Student: The target is an alphaproteobacterial 2-amino-4-hydroxy-6-hydroxymethyldihydropteridine pyrophosphokinase: MIYIGLGANLKYKKNLSLVDSLNLAIEKMSYLSIKVLNKSSFFSSAPVPLTNQPWFVNSVISIETTFAPVELLKNLHSIEKEFGRKRDKKWGPRSLDLDVISYNKIKSISKINLPHPRMHERAFVLYPLKELDKNWIHPISGKSVSQLINELPVGQVIRKIS

The starting binder is a nanobody, numbered sequentially along its chain: EVQLQASGGGFVQPGGSLRLSCAASGYSDFTYTLGWFRQAPGKEREFVSAINTGGGGRTYYADSVKGRFTISRDNSKNTVYLQMNSLRAEDTATYYCAPAALRNSGGLSALEEYWGQGTQVTVSS

Folding the sequences together gives this model.
Amino acid sequence: MIYIGLGANLKYKKNLSLVDSLNLAIEKMSYLSIKVLNKSSFFSSAPVPLTNQPWFVNSVISIETTFAPVELLKNLHSIEKEFGRKRDKKWGPRSLDLDVISYNKIKSISKINLPHPRMHERAFVLYPLKELDKNWIHPISGKSVSQLINELPVGQVIRKIS
Amino acid sequence: EVQLQASGGGFVQPGGSLRLSCAASGYSDFTYTLGWFRQAPGKEREFVSAINTGGGGRTYYADSVKGRFTISRDNSKNTVYLQMNSLRAEDTATYYCAPAALRNSGGLSALEEYWGQGTQVTVSS
Repeated sequence: MIYIGLGANLKYKKNLSLVDSLNLAIEKMSYLSIKVLNKSSFFSSAPVPLTNQPWFVNSVISIETTFAPVELLKNLHSIEKEFGRKRDKKWGPRSLDLDVISYNKIKSISKINLPHPRMHERAFVLYPLKELDKNWIHPISGKSVSQLINELPVGQVIRKIS
Repeated sequence: EVQLQASGGGFVQPGGSLRLSCAASGYSDFTYTLGWFRQAPGKEREFVSAINTGGGGRTYYADSVKGRFTISRDNSKNTVYLQMNSLRAEDTATYYCAPAALRNSGGLSALEEYWGQGTQVTVSS
């Protein structure tokens, strides 16, 4: 199973909520030969580490695709560009982040890090992922998603919003 | 909105004990690190202890209270407790609970928008 993490803390357009932005990104994936299978609830999360940035909305999805991992990431980056990378002068506000969380059981530390190297420390990944697969196993550590949640660092704040 | 109500303060002699409670009203879908913070008159707010309310309940303590204070939780009651033993005059403060978020410096800061009523702890002979 292939899992994609979605996040945003800046509105893409004035009339779109952060949830609307994530749903639009999901819709655009279907036009790129990325079939969305399941979506988690949306979650609101405080920035980690805490800053003056707005809170994020996060979700995880499961997908099916013929793209290899690097090619998948390139397609996700193209969607991110549509959401405002061209305004980014100096790492400005982020209207959309798309990450490959895991790609089946592939382990990689080269052109793309799989699973995502920090997924095991992030409540805004693990709680949505558990909704999609309560029995998910990290291919490197061998730990279940529930074990990883038990080991989360202190200082994260997250709530389900839909 | 989540509101975090601190209670259980009082007057106690040095070396004594108190147990503080922090109850969340009206919210079961919230997963957070709950922190205890304290403020004495004329002093800056100080981090005391924290616990993850979800998962395995990982804890953290300020060096000044380590070994004397114990944080715990009862998720069935949406309540976090701070057991304070071997109390000292310098523990005198108003105690607050709030969600706690990690700073760049590696310490924890209260999310002030969730700041509930404090409870007074006074340690004097």

Tutor: Every structure and binding outcome we discuss is a computational prediction rather than a measurement.

Student: In the binder's CDR3, N104 rests against the target's P49. What does N104M do?

Tutor: It is predicted to weaken binding sharply, and no reliable pose emerges. Methionine is longer than asparagine and may fit poorly beside this target loop, though without a pose that is only a guess. The starting design remains the running best.

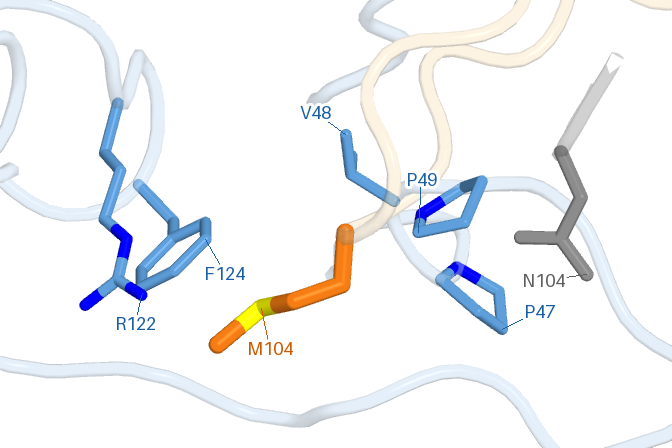
N104M overlaid on the earlier pose near P47, V48 and P49, with the old side chain in gray, the new one in orange and target residues in blue. Throughout, dashed lines are the polar contacts of just the one model drawn; a bond that most other predictions lack is treated as absent in the text.

Student: L111, also in CDR3, packs against the target's L50, W55 and V157. How does L111W fare?

Tutor: This variant underperforms badly in silico, with no dependable placement on the target. Leucine already reaches across that hydrophobic patch, and the much larger indole ring probably cannot fit in the same space.

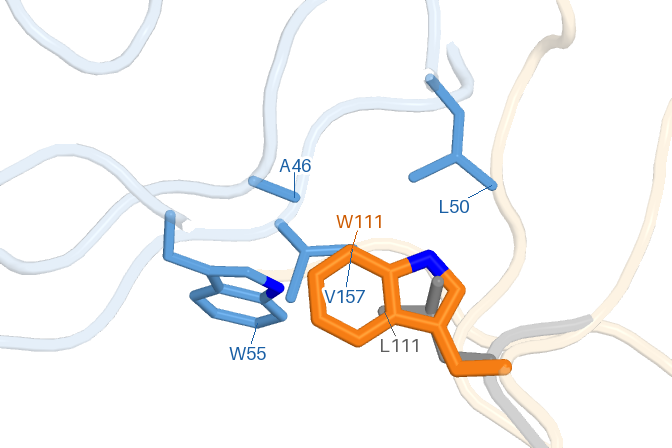
L111W overlaid on the earlier pose, with the target's L50, W55 and V157.

Student: What about T31F+A101S+L108P? In CDR1, T31 touches the target's Y127 and I158 and pairs backbones with I158. In CDR3, A101 contacts target L50, while L108 only grazes target V154 and G155.

Tutor: Together they are expected to reduce affinity greatly, and the complex cannot be modelled with confidence. Phenylalanine adds bulk, serine puts a hydroxyl beside a hydrophobic residue, and proline constrains the backbone. Any of these could matter, so none can be singled out.

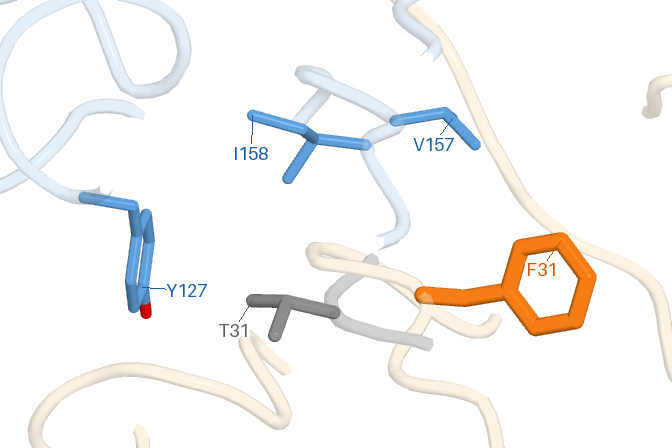
T31F, one of this variant's substitutions, beside the target's Y127, V157 and I158.

Student: Suppose only the binder's A101, the neighbor of target L50, changes. What comes of A101V?

Tutor: It outperforms the starting design in silico by a wide margin and becomes the running best. V101 keeps L50 and also reaches the target's V157. The binder's L102 gains contact with target V48, while its Y27 loses target R159. Valine's extra methyl groups seem to fill hydrophobic space that alanine leaves empty.

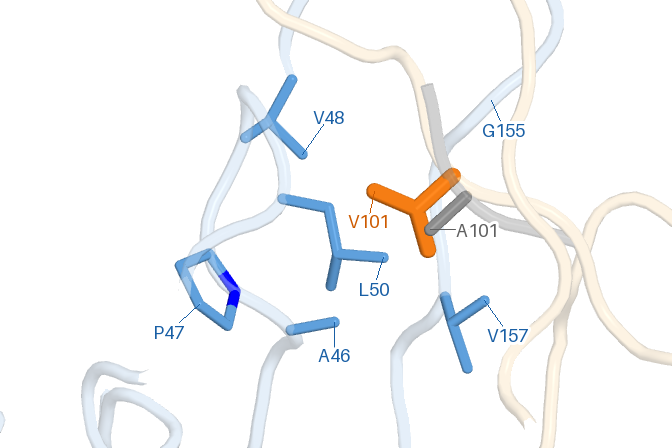
A101V among the target's V48, L50, G155 and V157.

Student: With V101 in place, the binder's L111 still touches the target's L50, W55 and V157. What happens with L111I?

Tutor: Binding is predicted to weaken, so leucine stays. I111 holds on to W55 and V157 but loses L50, although the binder's V101 picks up target V48. Isoleucine has the same volume but branches closer to the backbone. Taken with the tryptophan result, this suggests that the patch selects for shape as well as hydrophobicity.

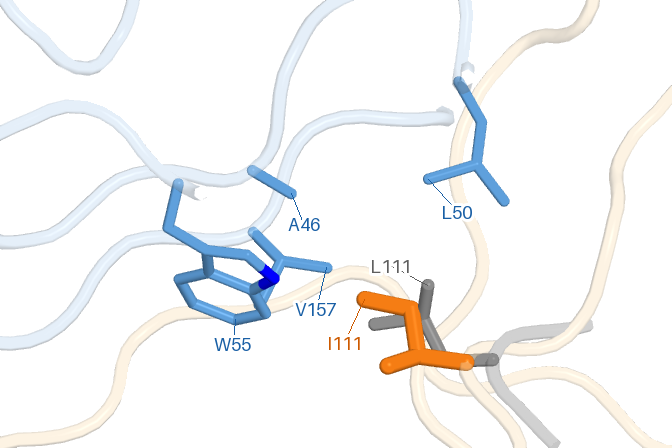
L111I facing the target's L50, W55 and V157.

Student: The binder's V101 sits against the target's L50 and V157. And V101K?

Tutor: That is expected to reduce affinity severely, and it yields no trustworthy pose. Lysine would bring a long, charged side chain between hydrophobic residues, where it probably gives up water without finding a partner for its charge.

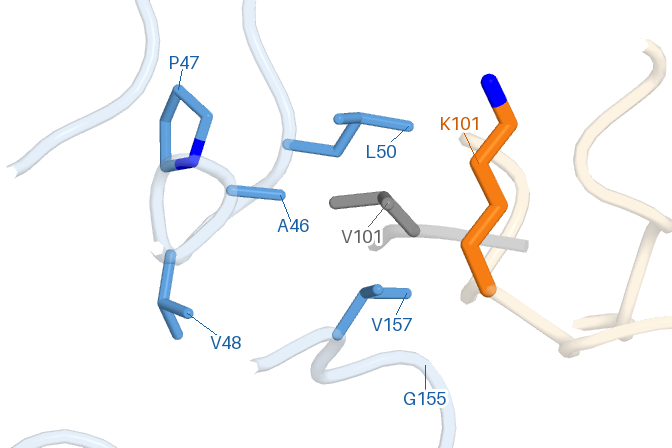
V101K near the target's V48, L50 and V157.

Student: In CDR2, the backbone of G56 hydrogen-bonds to the target's N150. What is the prediction for G56S?

Tutor: The variant falls far behind, underperforming the running best in silico with no credible pose. Glycine can adopt backbone angles that are costly for other residues, and the loop may need that freedom to meet N150. There may also simply be no room for a side chain.

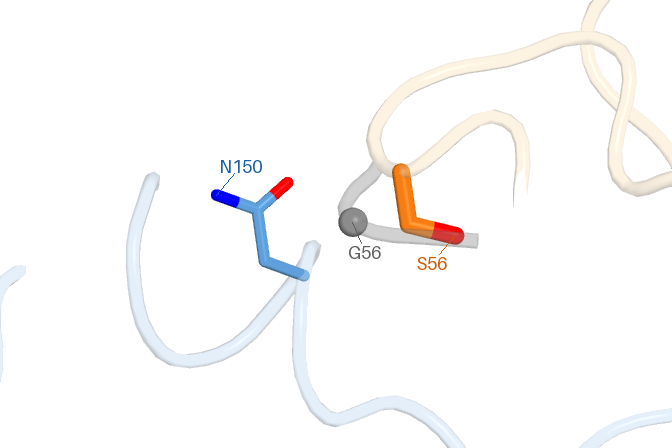
G56S next to the target's N150.

Student: D29 in CDR1 lies against the target's K160, and their backbones share a hydrogen bond. How about D29Y?

Tutor: A large loss of affinity is expected, and the binder's position becomes uncertain. Tyrosine could in principle make the same backbone bond, so the contacts do not explain this directly. Its bulky ring may disturb the local shape that lets the backbones meet.

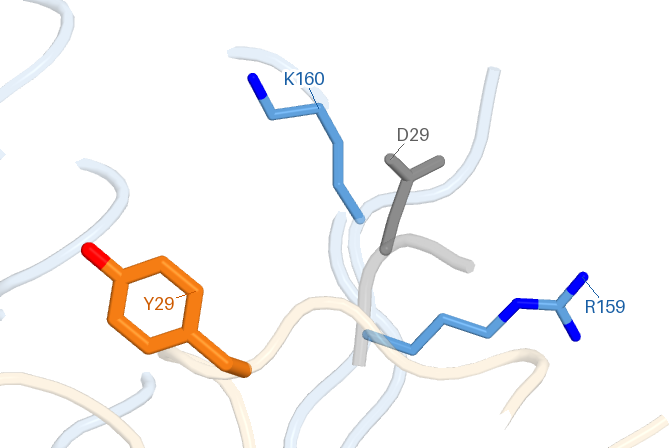
D29Y overlaid on the earlier pose beside the target's R159 and K160.

Student: The binder's T33 packs against target V154 and G155, hydrogen-bonds to the backbone of G155, and pairs its own backbone with target Q156. What does T33V give?

Tutor: It is predicted to weaken binding drastically, leaving no convincing pose. Valine is almost the same shape as threonine, with a methyl in place of the hydroxyl. That points to the hydroxyl's bond with G155 as an important anchor.

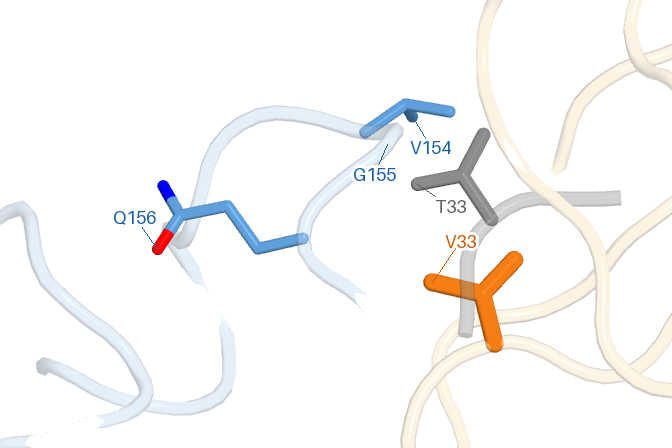
T33V alongside the target's V154, G155 and Q156.

Student: G54 in CDR2 only brushes the target's Y127. Where does G54E land?

Tutor: It underperforms heavily in silico, and the prediction settles on no firm pose. So slight a contact hardly explains that. Position 54 belongs to a run of glycines, and a large charged residue may distort or crowd that turn.

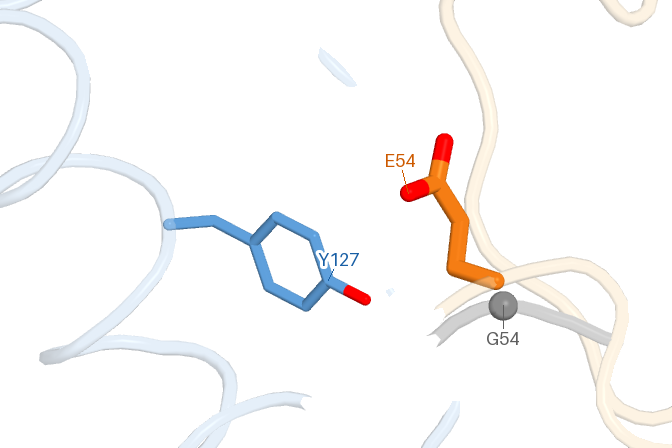
G54E near the target's Y127.

Student: Back at the binder's T33, with its packing and hydrogen bonds along target V154 to Q156, what about T33L?

Tutor: Affinity is expected to drop steeply, again without a reliable pose. Leucine lacks the hydroxyl, as valine does, and it is bulkier too. Both results fit a need for a small side chain that can hydrogen-bond to the target's backbone.

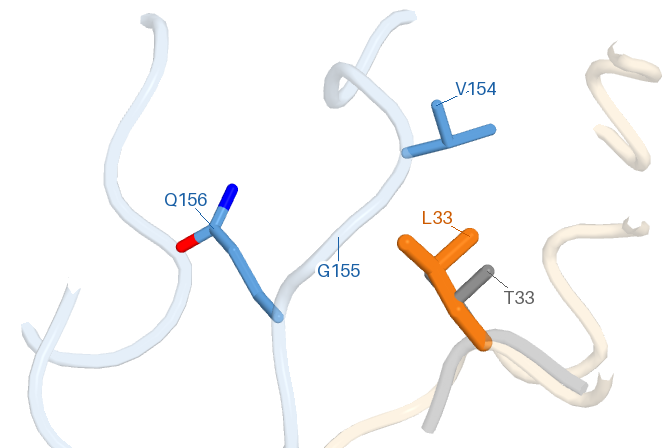
T33L overlaid on the earlier pose, with the target's V154, G155 and Q156.

Student: How does D29N+T31I+N104G compare? In the running best, D29 touches and pairs backbones with target K160, T31 contacts target Y127 and pairs backbones with target I158, and N104 rests on target P49.

Tutor: The combination is predicted to strengthen binding, and it becomes the running best. N29 keeps the backbone pairing, adds a hydrogen bond to the backbone of K160, and leans on target R159. I31 keeps its pairing too and packs against both Y127 and I158. G104 scarcely reaches P49, and the binder's P99 gains contact with target V157.

Asparagine's amide can donate a hydrogen bond, which aspartate normally cannot, and isoleucine suits hydrophobic neighbors. Either could help, but the credit belongs to the substitutions as a set.

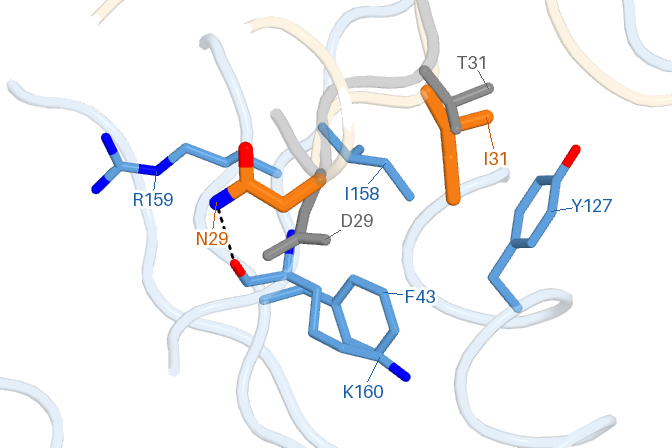
T31I and D29N with the target's Y127, I158, R159 and K160.

Student: A100 in CDR3 makes only glancing contact with the target's G155, Q156 and V157. What follows from A100W?

Tutor: It greatly underperforms the running best in silico, and no pose can be trusted. Light contact need not mean spare room. Tryptophan may crowd the binder's own loop and displace V101 and L102, though that is speculation.

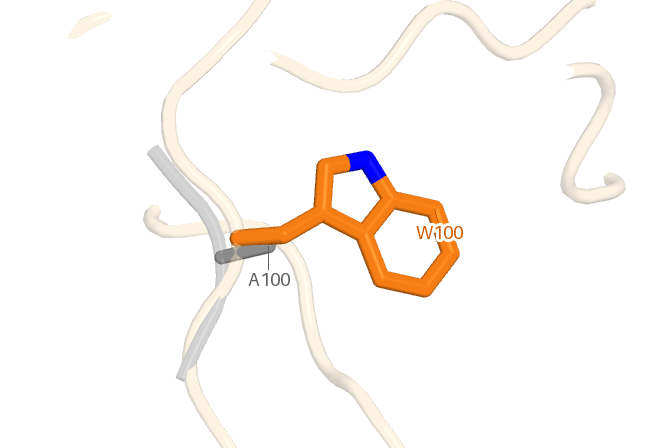
A100W, with no target residue close enough to be drawn.

Student: N52 in CDR2 hydrogen-bonds to the backbone of the target's L152 and P153 and packs against target V154. How does N52Q do?

Tutor: It is expected to reduce affinity substantially. Yet Q52 keeps those contacts and even adds packing against L152. The visible loss is elsewhere: the binder's R58 no longer hydrogen-bonds to the backbone of target E151. The extra methylene may nudge CDR2 out of position, although the contacts only partly explain so large a drop.

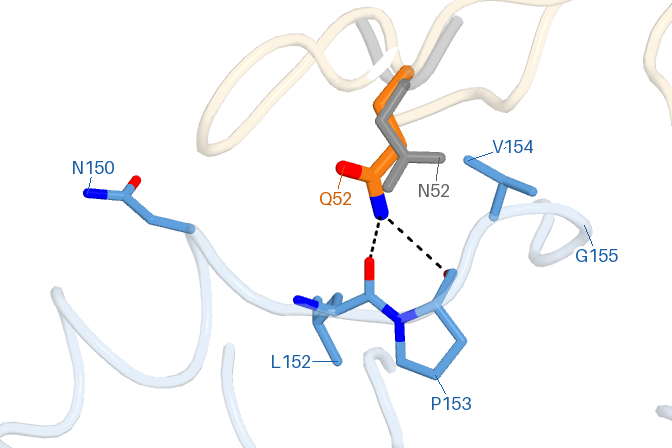
N52Q beside the target's L152, P153 and V154.

Student: F30 in CDR1 lies against the target's R159. What is the effect of F30W?

Tutor: This substitution is expected to enhance affinity, and the variant takes over as the running best. W30 retains R159 and also contacts the target's W55 and V157. The larger ring appears to bridge from the arginine to the hydrophobic patch that the binder's L111 touches, so here there seems to be useful space to fill.

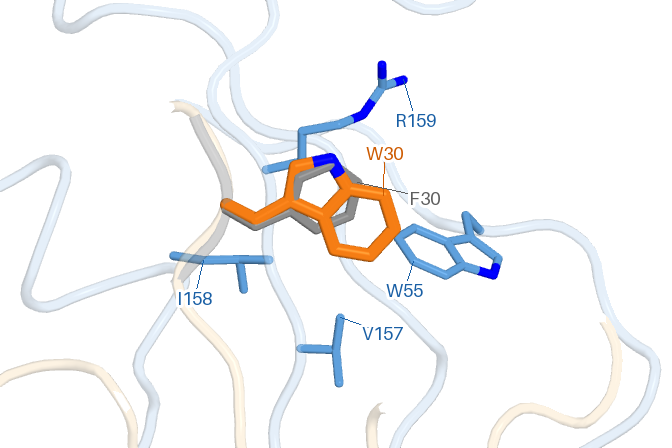
F30W with the target's W55, V157 and R159.

Student: What about T59E+V101I+L108E? T59 in CDR2 just skims target V154, V101 contacts target L50 and V157, and L108 now packs against V154.

Tutor: Binding is predicted to weaken considerably. I101 keeps L50 and V157, but neither glutamate makes a lasting contact with the target. The binder also loses N52's bond to target P153, R58's packing on target E151 and L102's packing on target V48. Negative charges near the hydrophobic V154 are a plausible cause, but the larger isoleucine could contribute as well.

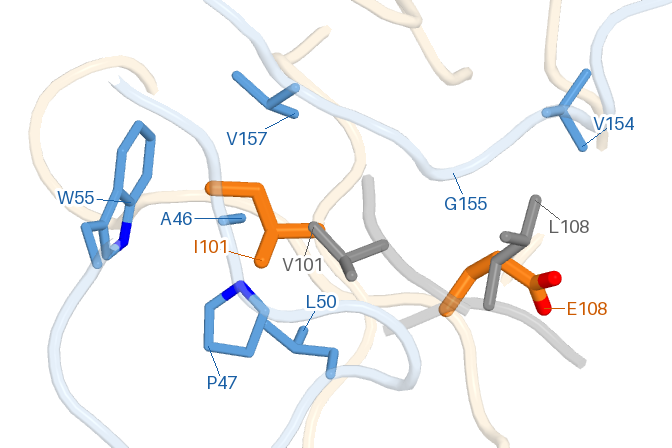
V101I and L108E, with target residues including L50, V154 and V157.

Student: The binder's I31 packs against target Y127 and I158 and pairs backbones with I158. What does I31V do?

Tutor: It performs about the same in silico, so the running best keeps isoleucine. V31 preserves all those contacts, which suggests that either branched hydrophobic residue suits the site. The binder's G55 loses a backbone hydrogen bond to Y127, and its R58 stops packing on target E151, at no clear predicted cost.

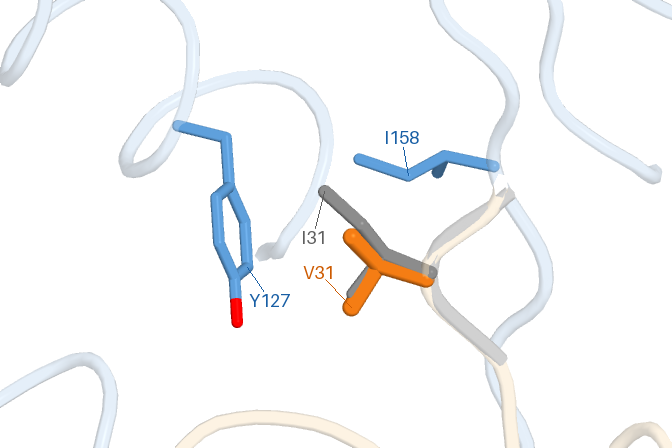
I31V against the target's Y127 and I158.

Student: Which design is best overall, then?

Tutor: The one carrying D29N+F30W+T31I+A101V+N104G, which far outperforms the starting design in silico and has a confidently predicted interface.

Its sequence is: EVQLQASGGGFVQPGGSLRLSCAASGYSNWIYTLGWFRQAPGKEREFVSAINTGGGGRTYYADSVKGRFTISRDNSKNTVYLQMNSLRAEDTATYYCAPAVLRGSGGLSALEEYWGQGTQVTVSS

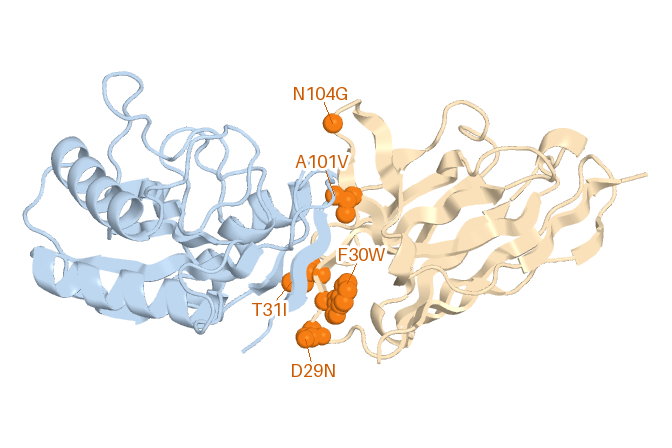
The whole final complex, with the target in pale blue, the binder in pale orange and the side chains that differ from the start as orange spheres.

Student: What does this target want from a binder?

Tutor: The predictions favor backbone pairing along the target's strand from Q156 to K160, supplied by binder positions 29, 31 and 33. They favor threonine at 33 for its hydroxyl, isoleucine or valine at 31, and a small polar residue at 29, where asparagine is supported only in combination.

They also favor closely fitted hydrophobic side chains on the target's V48, L50, W55 and V157: the binder's W30, V101, L102 and L111, with L102 also bonding to the backbone of target L50 and G155. Along the target's N150 to V154, they favor keeping the binder's N52, G56 and R58 for their hydrogen bonds, with L108 covering V154.

In the binder, the predictions argue against lysine at 101, tyrosine at 29, methionine at 104, tryptophan at 100 or 111, and replacing the glycines at 54 and 56. Even conservative substitutions at 33, 52 and 111 are predicted to cost affinity, so added size is favored only where there seems to be room, as with valine at 101 and tryptophan at 30.